This site on GroES, the bacterial co-chaperonin, is a chemical patchwork of strands, loops and a short helix, where leucines, valines and prolines lie among charged side chains. A binder has to cover nonpolar surface without stranding the polar groups beside it. All structures and binding effects described here are computed, not measured.

Target sequence: MSSSVRPLEDRILIKPTEPETKTASGLFLPESAKERPMQGTVIATGPGLLLDNGERSVVNVKKGDTVVYGKYAGTEIEIKNTTHVIVRESELLGVMTK

The starting design is a 72-residue minibinder that meets the target through its second and third helices: SEEEFRALSPFTRRLIRFQADTIKERNPDYSDEQARRKARYLVSANAPRRDQQREVYERLLASHEAARAAAQ

A model of the two together, with the target as the first chain:
């Protein structure tokens, strides 16, 4: 586990799930969308942004959550030959409940 | 900034409510005001990309609101 990336601030490390337009999740994946939605599993989260009042805005997702984000959101990185993406919390579209 | 909030579209206000609901669920220690403030920040920070993802957001909002209604 020593090669893991630890996200900073409000960033979230996501492992993309197989991109399937026919998922049973009920998400509509419109072909006309300028930025196609992607799904992934949260691997790690940053501590959150430190606000001006000294309070920390904790990231509102956690390891294991399934999230939706935009295709062009964030930055891709490879970890142990597996593609991951690092996004900012604001770039998440939603959190799936199973 | 309250004048700016009132100028927000109904769509944007629905997004803020959705985000605030999620924040409260996952962070019970947040007051209503704290959750709303964070939700406004998250929605505002994503504003440059919102037009590109509007159709996806509309689907997510409709699904969330329908699930709330069905849980009655």
């Amino acid at each position: 586990m020593s090669s893991s990336v630890r996200p900073l601030e409000d960033r979230i490390l996501i492992k993309p799930t197989e991109p399937e337009t026919k998922t049973a999740s009920g998400l509509f994946l419109p072909e006309s969308a300028k930025e196609r939605p992607m799904q992934g599993t949260v691997i790690a989260t940053g501590p959150g942004l430190l606000l001006d009042n000294g309070e920390r805005s904790v990231v509102n997702v956690k390891k294991g959550d399934t999230v939706v984000y935009g295709k062009y959101a964030g930055t891709e990185i490879e970890i142990k030959n597996t593609t991951h993406v690092i996004v900012r919390e604001s770039e998440l579209l939603g959190v799936m409940t199973k | 900034s309250e004048e700016e909030f009132r100028a927000l579209s109904p769509f944007t206000r629905r997004l803020i409510r959705f985000q605030a609901d999620t924040i409260k669920e996952r962070n019970p220690d947040y007051s209503d005001e704290q959750a709303r403030r964070k939700a406004r920040y998250l929605v505002s920070a994503n504003a440059p990309r919102r037009d590109q993802q509007r159709e996806v957001y509309e689907r997510l909002l409709a699904s969330h609101e329908a699930a709330r209604a069905a849980a009655q």

Each trial is compared with the working design, the best one up to that point.

## Trial 1: K38N/Q52F

K38N/Q52F is predicted to impair binding, and the model cannot place the binder reliably. In the starting design, Lys38 hydrogen-bonds to target Ser57 and the Val58 backbone and forms a salt bridge with Glu89, while binder Gln52 rests against target Lys34. Asparagine lacks lysine's reach and charge, and phenylalanine is bulky and nonpolar; either could be responsible.

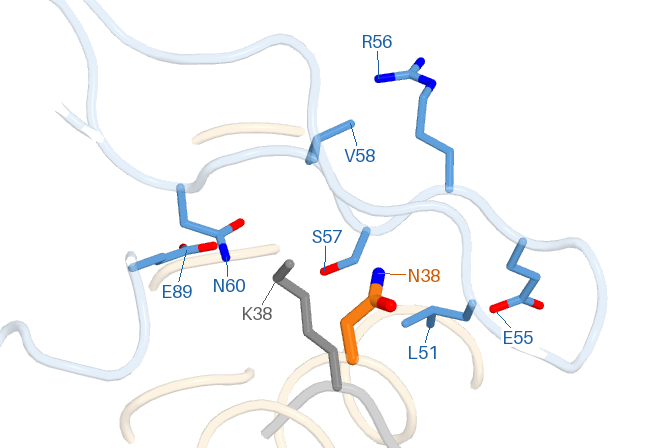
K38N near target Ser57, Val58 and Glu89, with the old side chain gray, the new one orange and target residues blue. The close-ups each come from a single predicted structure, whose polar contacts are dashed; the text counts only contacts that most of the models share.

## Trial 2: F18Y/R26M/V56L

Together, F18Y/R26M/V56L is predicted to be neutral. On helix 2, Tyr18 adds a hydrogen bond to the target's Leu93 backbone, and Met26 trades a salt bridge with target Asp65, and a like-charge neighbor in Lys62, for packing on Val95. On helix 3, Leu56 reaches more of the target's loop, but binder Gln53 and Glu55 each lose a contact. The working design is unchanged.

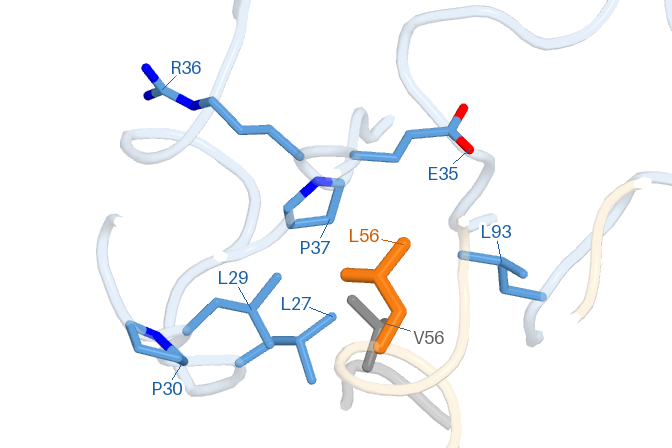
V56L among target Leu29, Pro30, Pro37 and Leu93.

## Trial 3: K38H/L42K

The K38H/L42K variant is less likely to bind, by the model, which finds no dependable arrangement for the complex. Histidine is shorter than lysine and mostly uncharged, so it probably cannot sustain the bonds of binder Lys38. Lys42 also puts a charge where leucine lay against target Glu89 and Ser90, so the cause remains uncertain.

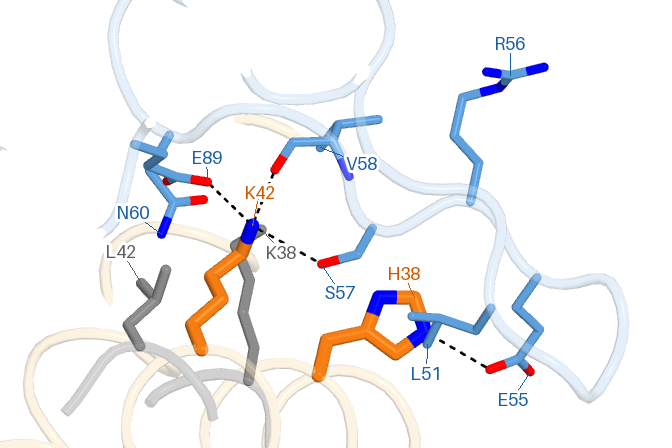
K38H/L42K beside target Ser57, Val58, Asn60 and Glu89.

## Trial 4: Q19R/L61I

Q19R/L61I is predicted to improve binding and becomes the working design. Binder Gln19 only grazes the target, whereas the longer arginine donates hydrogen bonds to the backbone of target Ser90 and Leu92. Binder Lys38 also gains a bond to target Asn60. Position 61 has no lasting contact with either side chain, making Arg19 the likelier contributor.

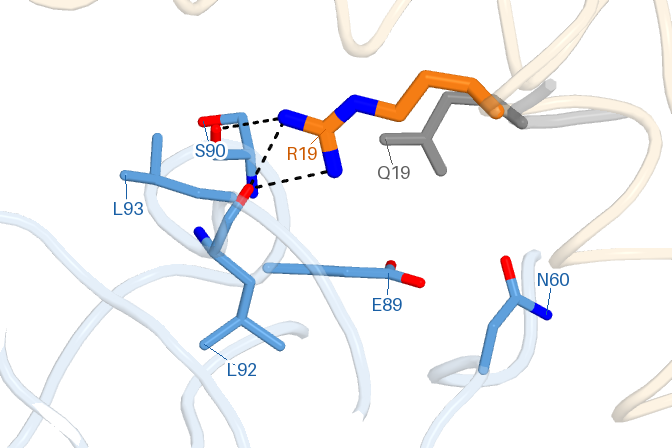
Q19R next to target Ser90, Leu92 and Leu93.

## Trial 5: R26A

On its own, R26A is predicted to be deleterious and is dropped. Binder Arg26 pairs with target Asp65, whereas alanine only brushes Asn60. Binder Arg19 also loses its bond to target Ser90. Position 26 seems to need enough length to reach the target.

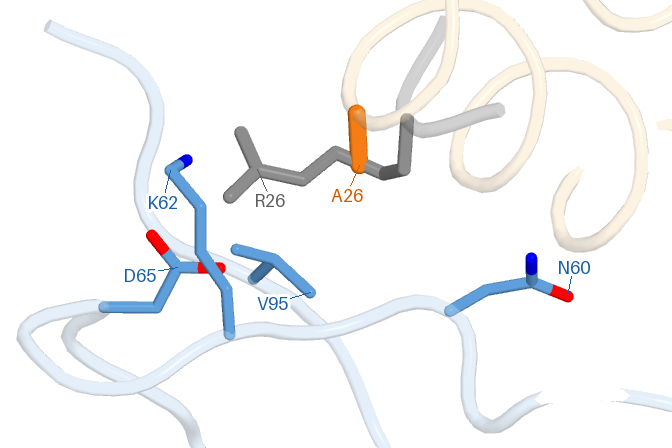
R26A facing target Asn60, Lys62, Asp65 and Val95.

## Trial 6: R19L

R19L is predicted to impair binding, so the binder keeps Arg19. A leucine side chain cannot donate hydrogen bonds to the backbone of target Ser90 and Leu92, and it finds no lasting contact instead. This single substitution supports crediting the arginine in trial 4.

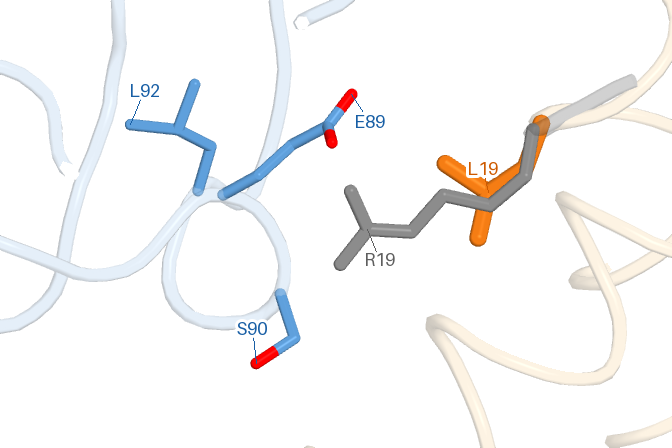
R19L near target Glu89, Ser90 and Leu92.

## Trial 7: F18Y/R26M/V56L

Tried again with Q19R/L61I present, F18Y/R26M/V56L is predicted to be beneficial, and all three are kept. As before, binder Tyr18 bonds to the target's Leu93 backbone and Met26 lies against Val95. Binder Leu56 exchanges target Pro30 for Leu29 while retaining Pro37 and Leu93. The contacts do not clearly explain the difference from trial 2, though Tyr18 and Arg19 may cooperate by holding adjacent backbone groups.

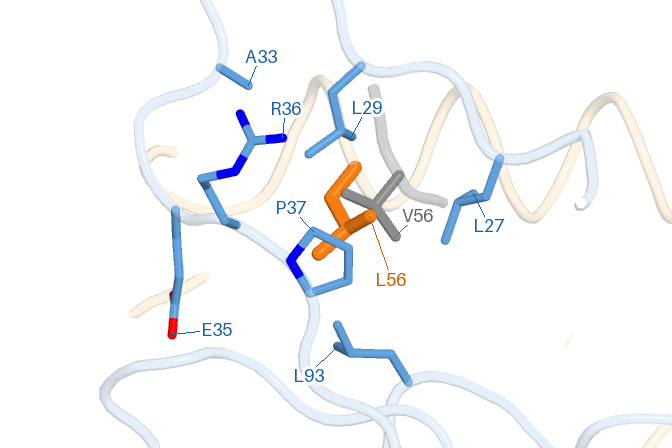
V56L with target Leu29, Pro37 and Leu93.

## Trial 8: N27D/L60V

With N27D/L60V, the binder is less likely to bind, by the model, and the pair is discarded. Binder Leu60 covers target Leu27 and Leu93, but the shorter valine scarcely reaches Leu93. In the binder's loop, Asp27 loses the hydrogen bond that asparagine made to target Asn60. Either loss could matter.

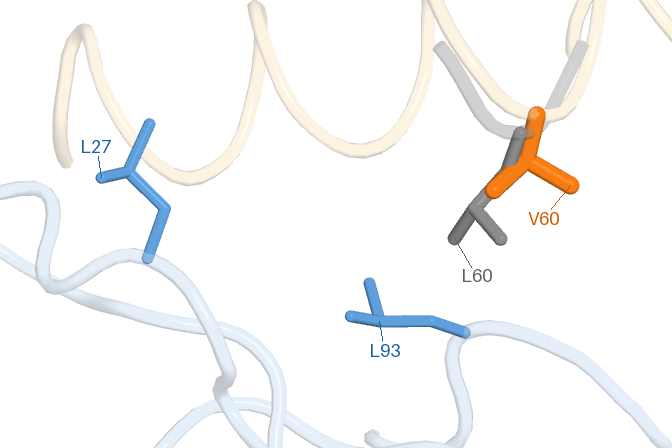
L60V opposite target Leu27 and Leu93.

## Trial 9: R49K

The conservative substitution R49K is predicted to leave binding about the same and is not adopted. Binder Arg49 forms a salt bridge with target Glu35, and lysine forms one with Glu91 instead, apparently an even exchange.

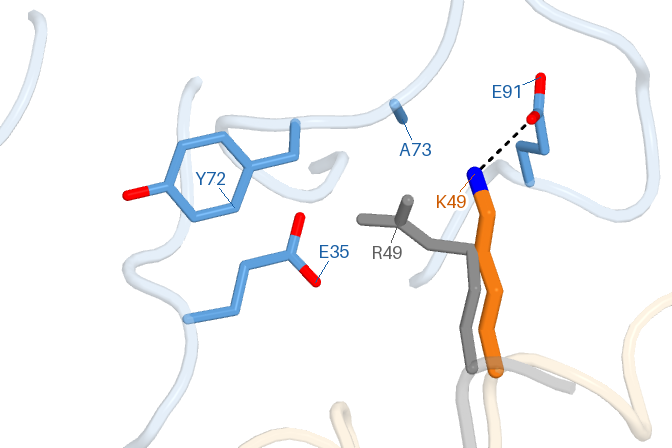
R49K near target Glu35 and Glu91.

## Trial 10: Y57M

Y57M is predicted to improve binding and joins the working design. Both side chains sit against target Leu93, so the visible differences lie nearby. Binder Gln52 gains contact with target Lys34 and a backbone-to-backbone hydrogen bond with Glu35, while binder Arg49 switches from target Glu35 to Glu91. The slimmer, flexible methionine may let helix 3 settle better against the target's loop.

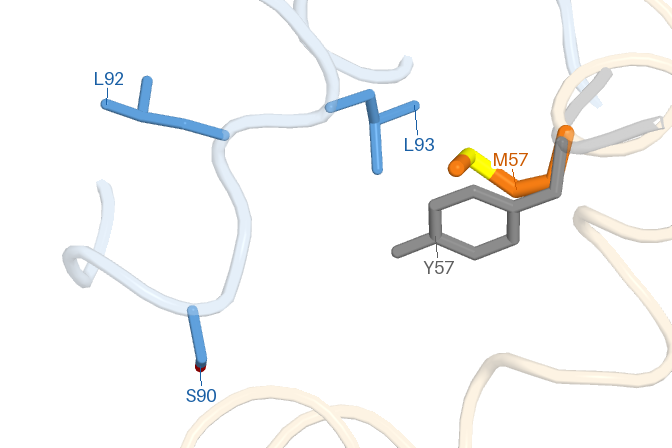
Y57M beside target Ser90, Leu92 and Leu93.

## Trial 11: R19Q/M26R/Y30M

R19Q/M26R/Y30M is predicted to impair binding severely and is set aside. Binder Gln19 loses arginine's bonds to the target backbone, and Met30 loses tyrosine's bond to target Asn60. Binder Arg26 restores the salt bridge with target Asp65 but gives up methionine's packing on Asn60 and Val95. Trial 6 suggests that losing Arg19 explains part of the result.

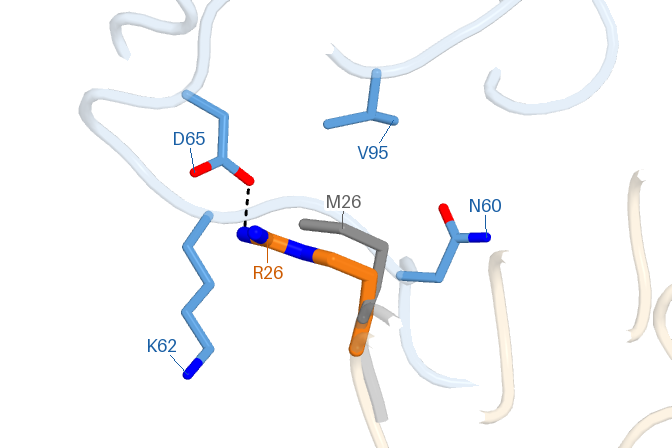
M26R facing target Asn60, Lys62, Asp65 and Val95.

## Trial 12: R19I/L56V

The pair R19I/L56V is predicted to be strongly deleterious and is not kept. Isoleucine at binder position 19, like leucine, makes no lasting contact. Binder Val56 still touches target Leu29, Pro37 and Leu93 but no longer Glu35, and binder Gln52 loses contacts with target Lys34 and Glu35. Two separate parts of the interface thus thin out at once.

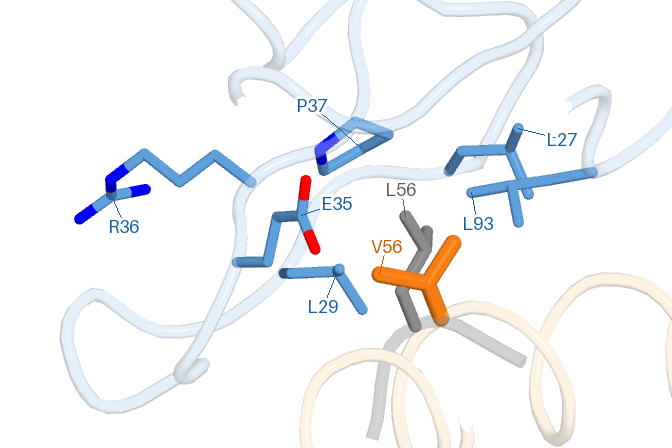
L56V among target Leu29, Glu35, Pro37 and Leu93.

## Trial 13: N46D/E55T

N46D/E55T makes the design far less likely to bind, by the model, and is rejected. Binder Asp46 still meets target Ser90, but brings a negative charge toward Glu89 and Glu91. Binder Thr55 touches target Glu35 instead of Ala33, and binder Gln52 loses its hold on target Lys34 and Glu35. Repulsion, a shifted loop or both may be involved.

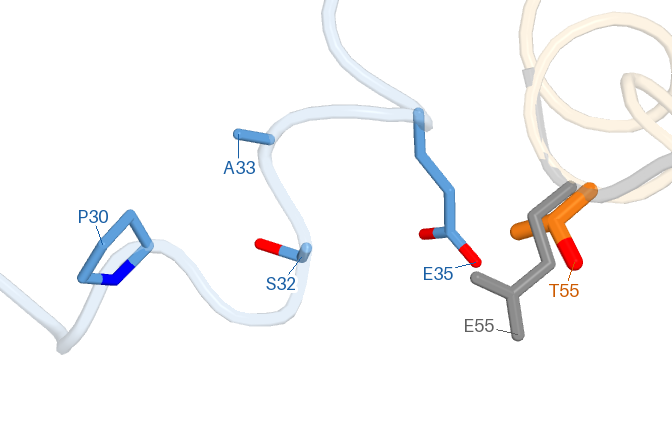
E55T near target Ala33 and Glu35.

## Trial 14: E25D/E55K/R59S

For E25D/E55K/R59S, binding is predicted to be heavily impaired, so the working design stands. Serine cannot reproduce binder Arg59's hydrogen bond to the target's Phe28 backbone or its packing on Leu29. Binder Lys55 reverses a charge and moves from target Ala33 to Pro30 and Ser32, and binder Gln52 again loses its loop contacts. Binder position 25 had little contact to lose.

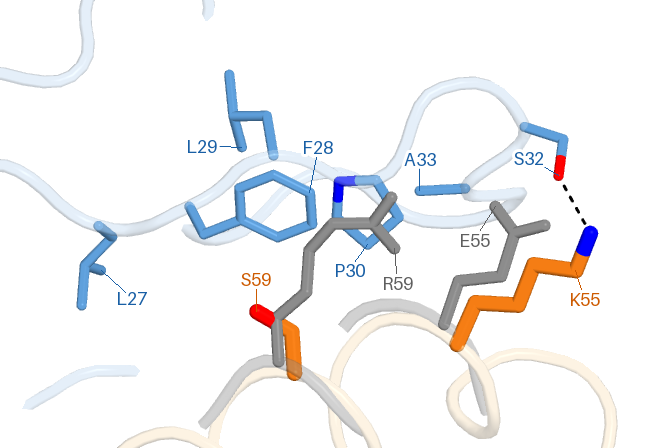
E55K/R59S along target Phe28, Leu29, Pro30, Ser32 and Ala33.

## Trial 15: R6E/R49N/M57Y

R6E/R49N/M57Y is predicted to be deleterious and goes no further. Binder position 6, on helix 1, has no steady contact before or after. Binder Asn49 gives up arginine's salt bridge with target Glu91 and its contact with Ala73. Tyr57 still meets target Leu93, but undoes the substitution favored in trial 10, a plausible contributor.

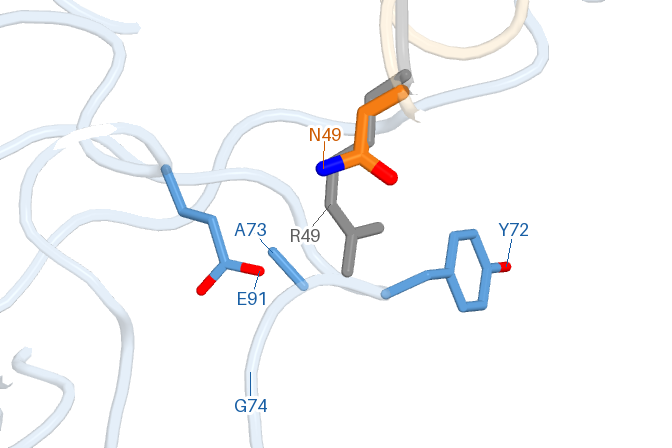
R49N near target Ala73 and Glu91.

## Trial 16: N27D/Y30W/R49N

N27D/Y30W/R49N is predicted to be beneficial and is carried forward. In the binder's loop, Asp27 now hydrogen-bonds to target Asn60, while the broad ring of Trp30 packs against that residue in place of tyrosine's hydrogen bond. Binder Asn49 again loses the bridge to target Glu91, which appears dispensable here. N27D and R49N each featured in an unfavorable trial, so their companions evidently matter, although Trp30 is never tested alone.

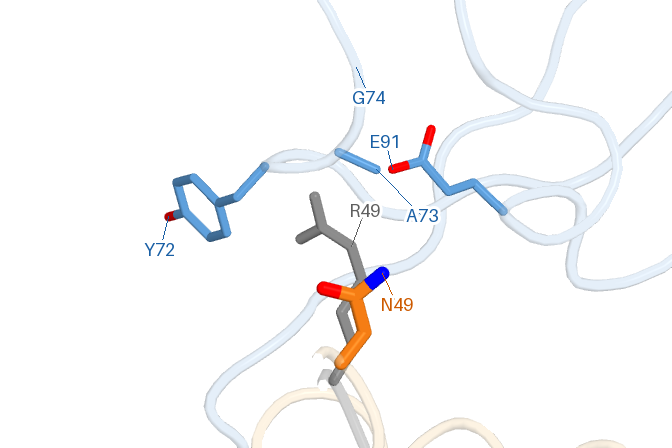
R49N with target Tyr72, Ala73 and Glu91.

## Trial 17: Q52H/E55S/L56Q

The Q52H/E55S/L56Q variant is much less likely to bind, by the model, and is dropped. Binder His52 and Ser55 lose the contacts their predecessors made with target Ala33, Lys34 and Glu35. Binder Gln56 bonds to the target's Glu35 backbone but abandons leucine's packing on Leu29, Pro37 and Leu93, probably a poor trade on such a nonpolar patch.

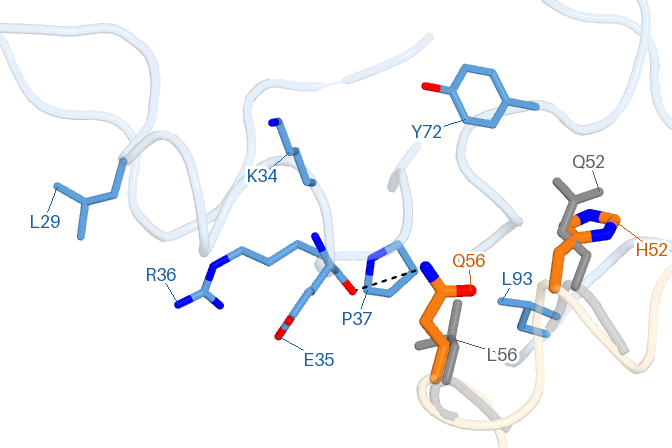
L56Q and Q52H near target Leu29, Lys34, Glu35, Pro37 and Leu93.

## What the predictions favor

The best design comes from trial 16 and carries F18Y/Q19R/R26M/N27D/Y30W/R49N/V56L/Y57M/L61I. It is predicted to bind far better than the starting design, with a confidently modelled interface.

Final sequence: SEEEFRALSPFTRRLIRYRADTIKEMDPDWSDEQARRKARYLVSANAPNRDQQRELMERLIASHEAARAAAQ

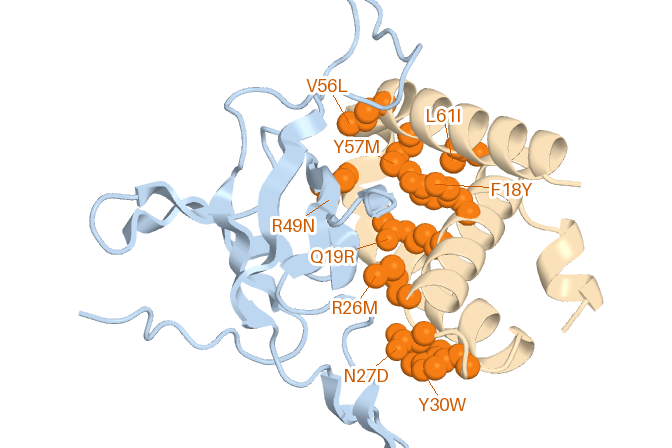
The final complex, with the target pale blue, the binder pale orange and side chains that differ from the start as orange spheres.

The predictions favor nonpolar packing around target Leu93, ringed by hydrogen bonds to the target's backbone. Binder Leu56, Met57 and Leu60 supply the packing, while Tyr18, Arg19, Gln52 and Arg59 bond to the backbone at target Leu93, Ser90/Leu92, Glu35 and Phe28, respectively. Binder Lys38 offers a long, positive side chain to target Val58, Asn60 and Glu89, Asp27 and Trp30 also engage target Asn60, and Met26 covers target Val95. Single substitutions back Arg19, Met57 and a side chain longer than alanine at 26; the other preferences rest on combinations.

The salt bridges from binder positions 26 and 49 appear expendable. The predictions argue against aliphatic residues at binder position 19 and, less directly, against replacing Lys38, making position 56 polar, shortening 59 or 60, or disturbing Gln52 and Glu55 where they meet the target's loop.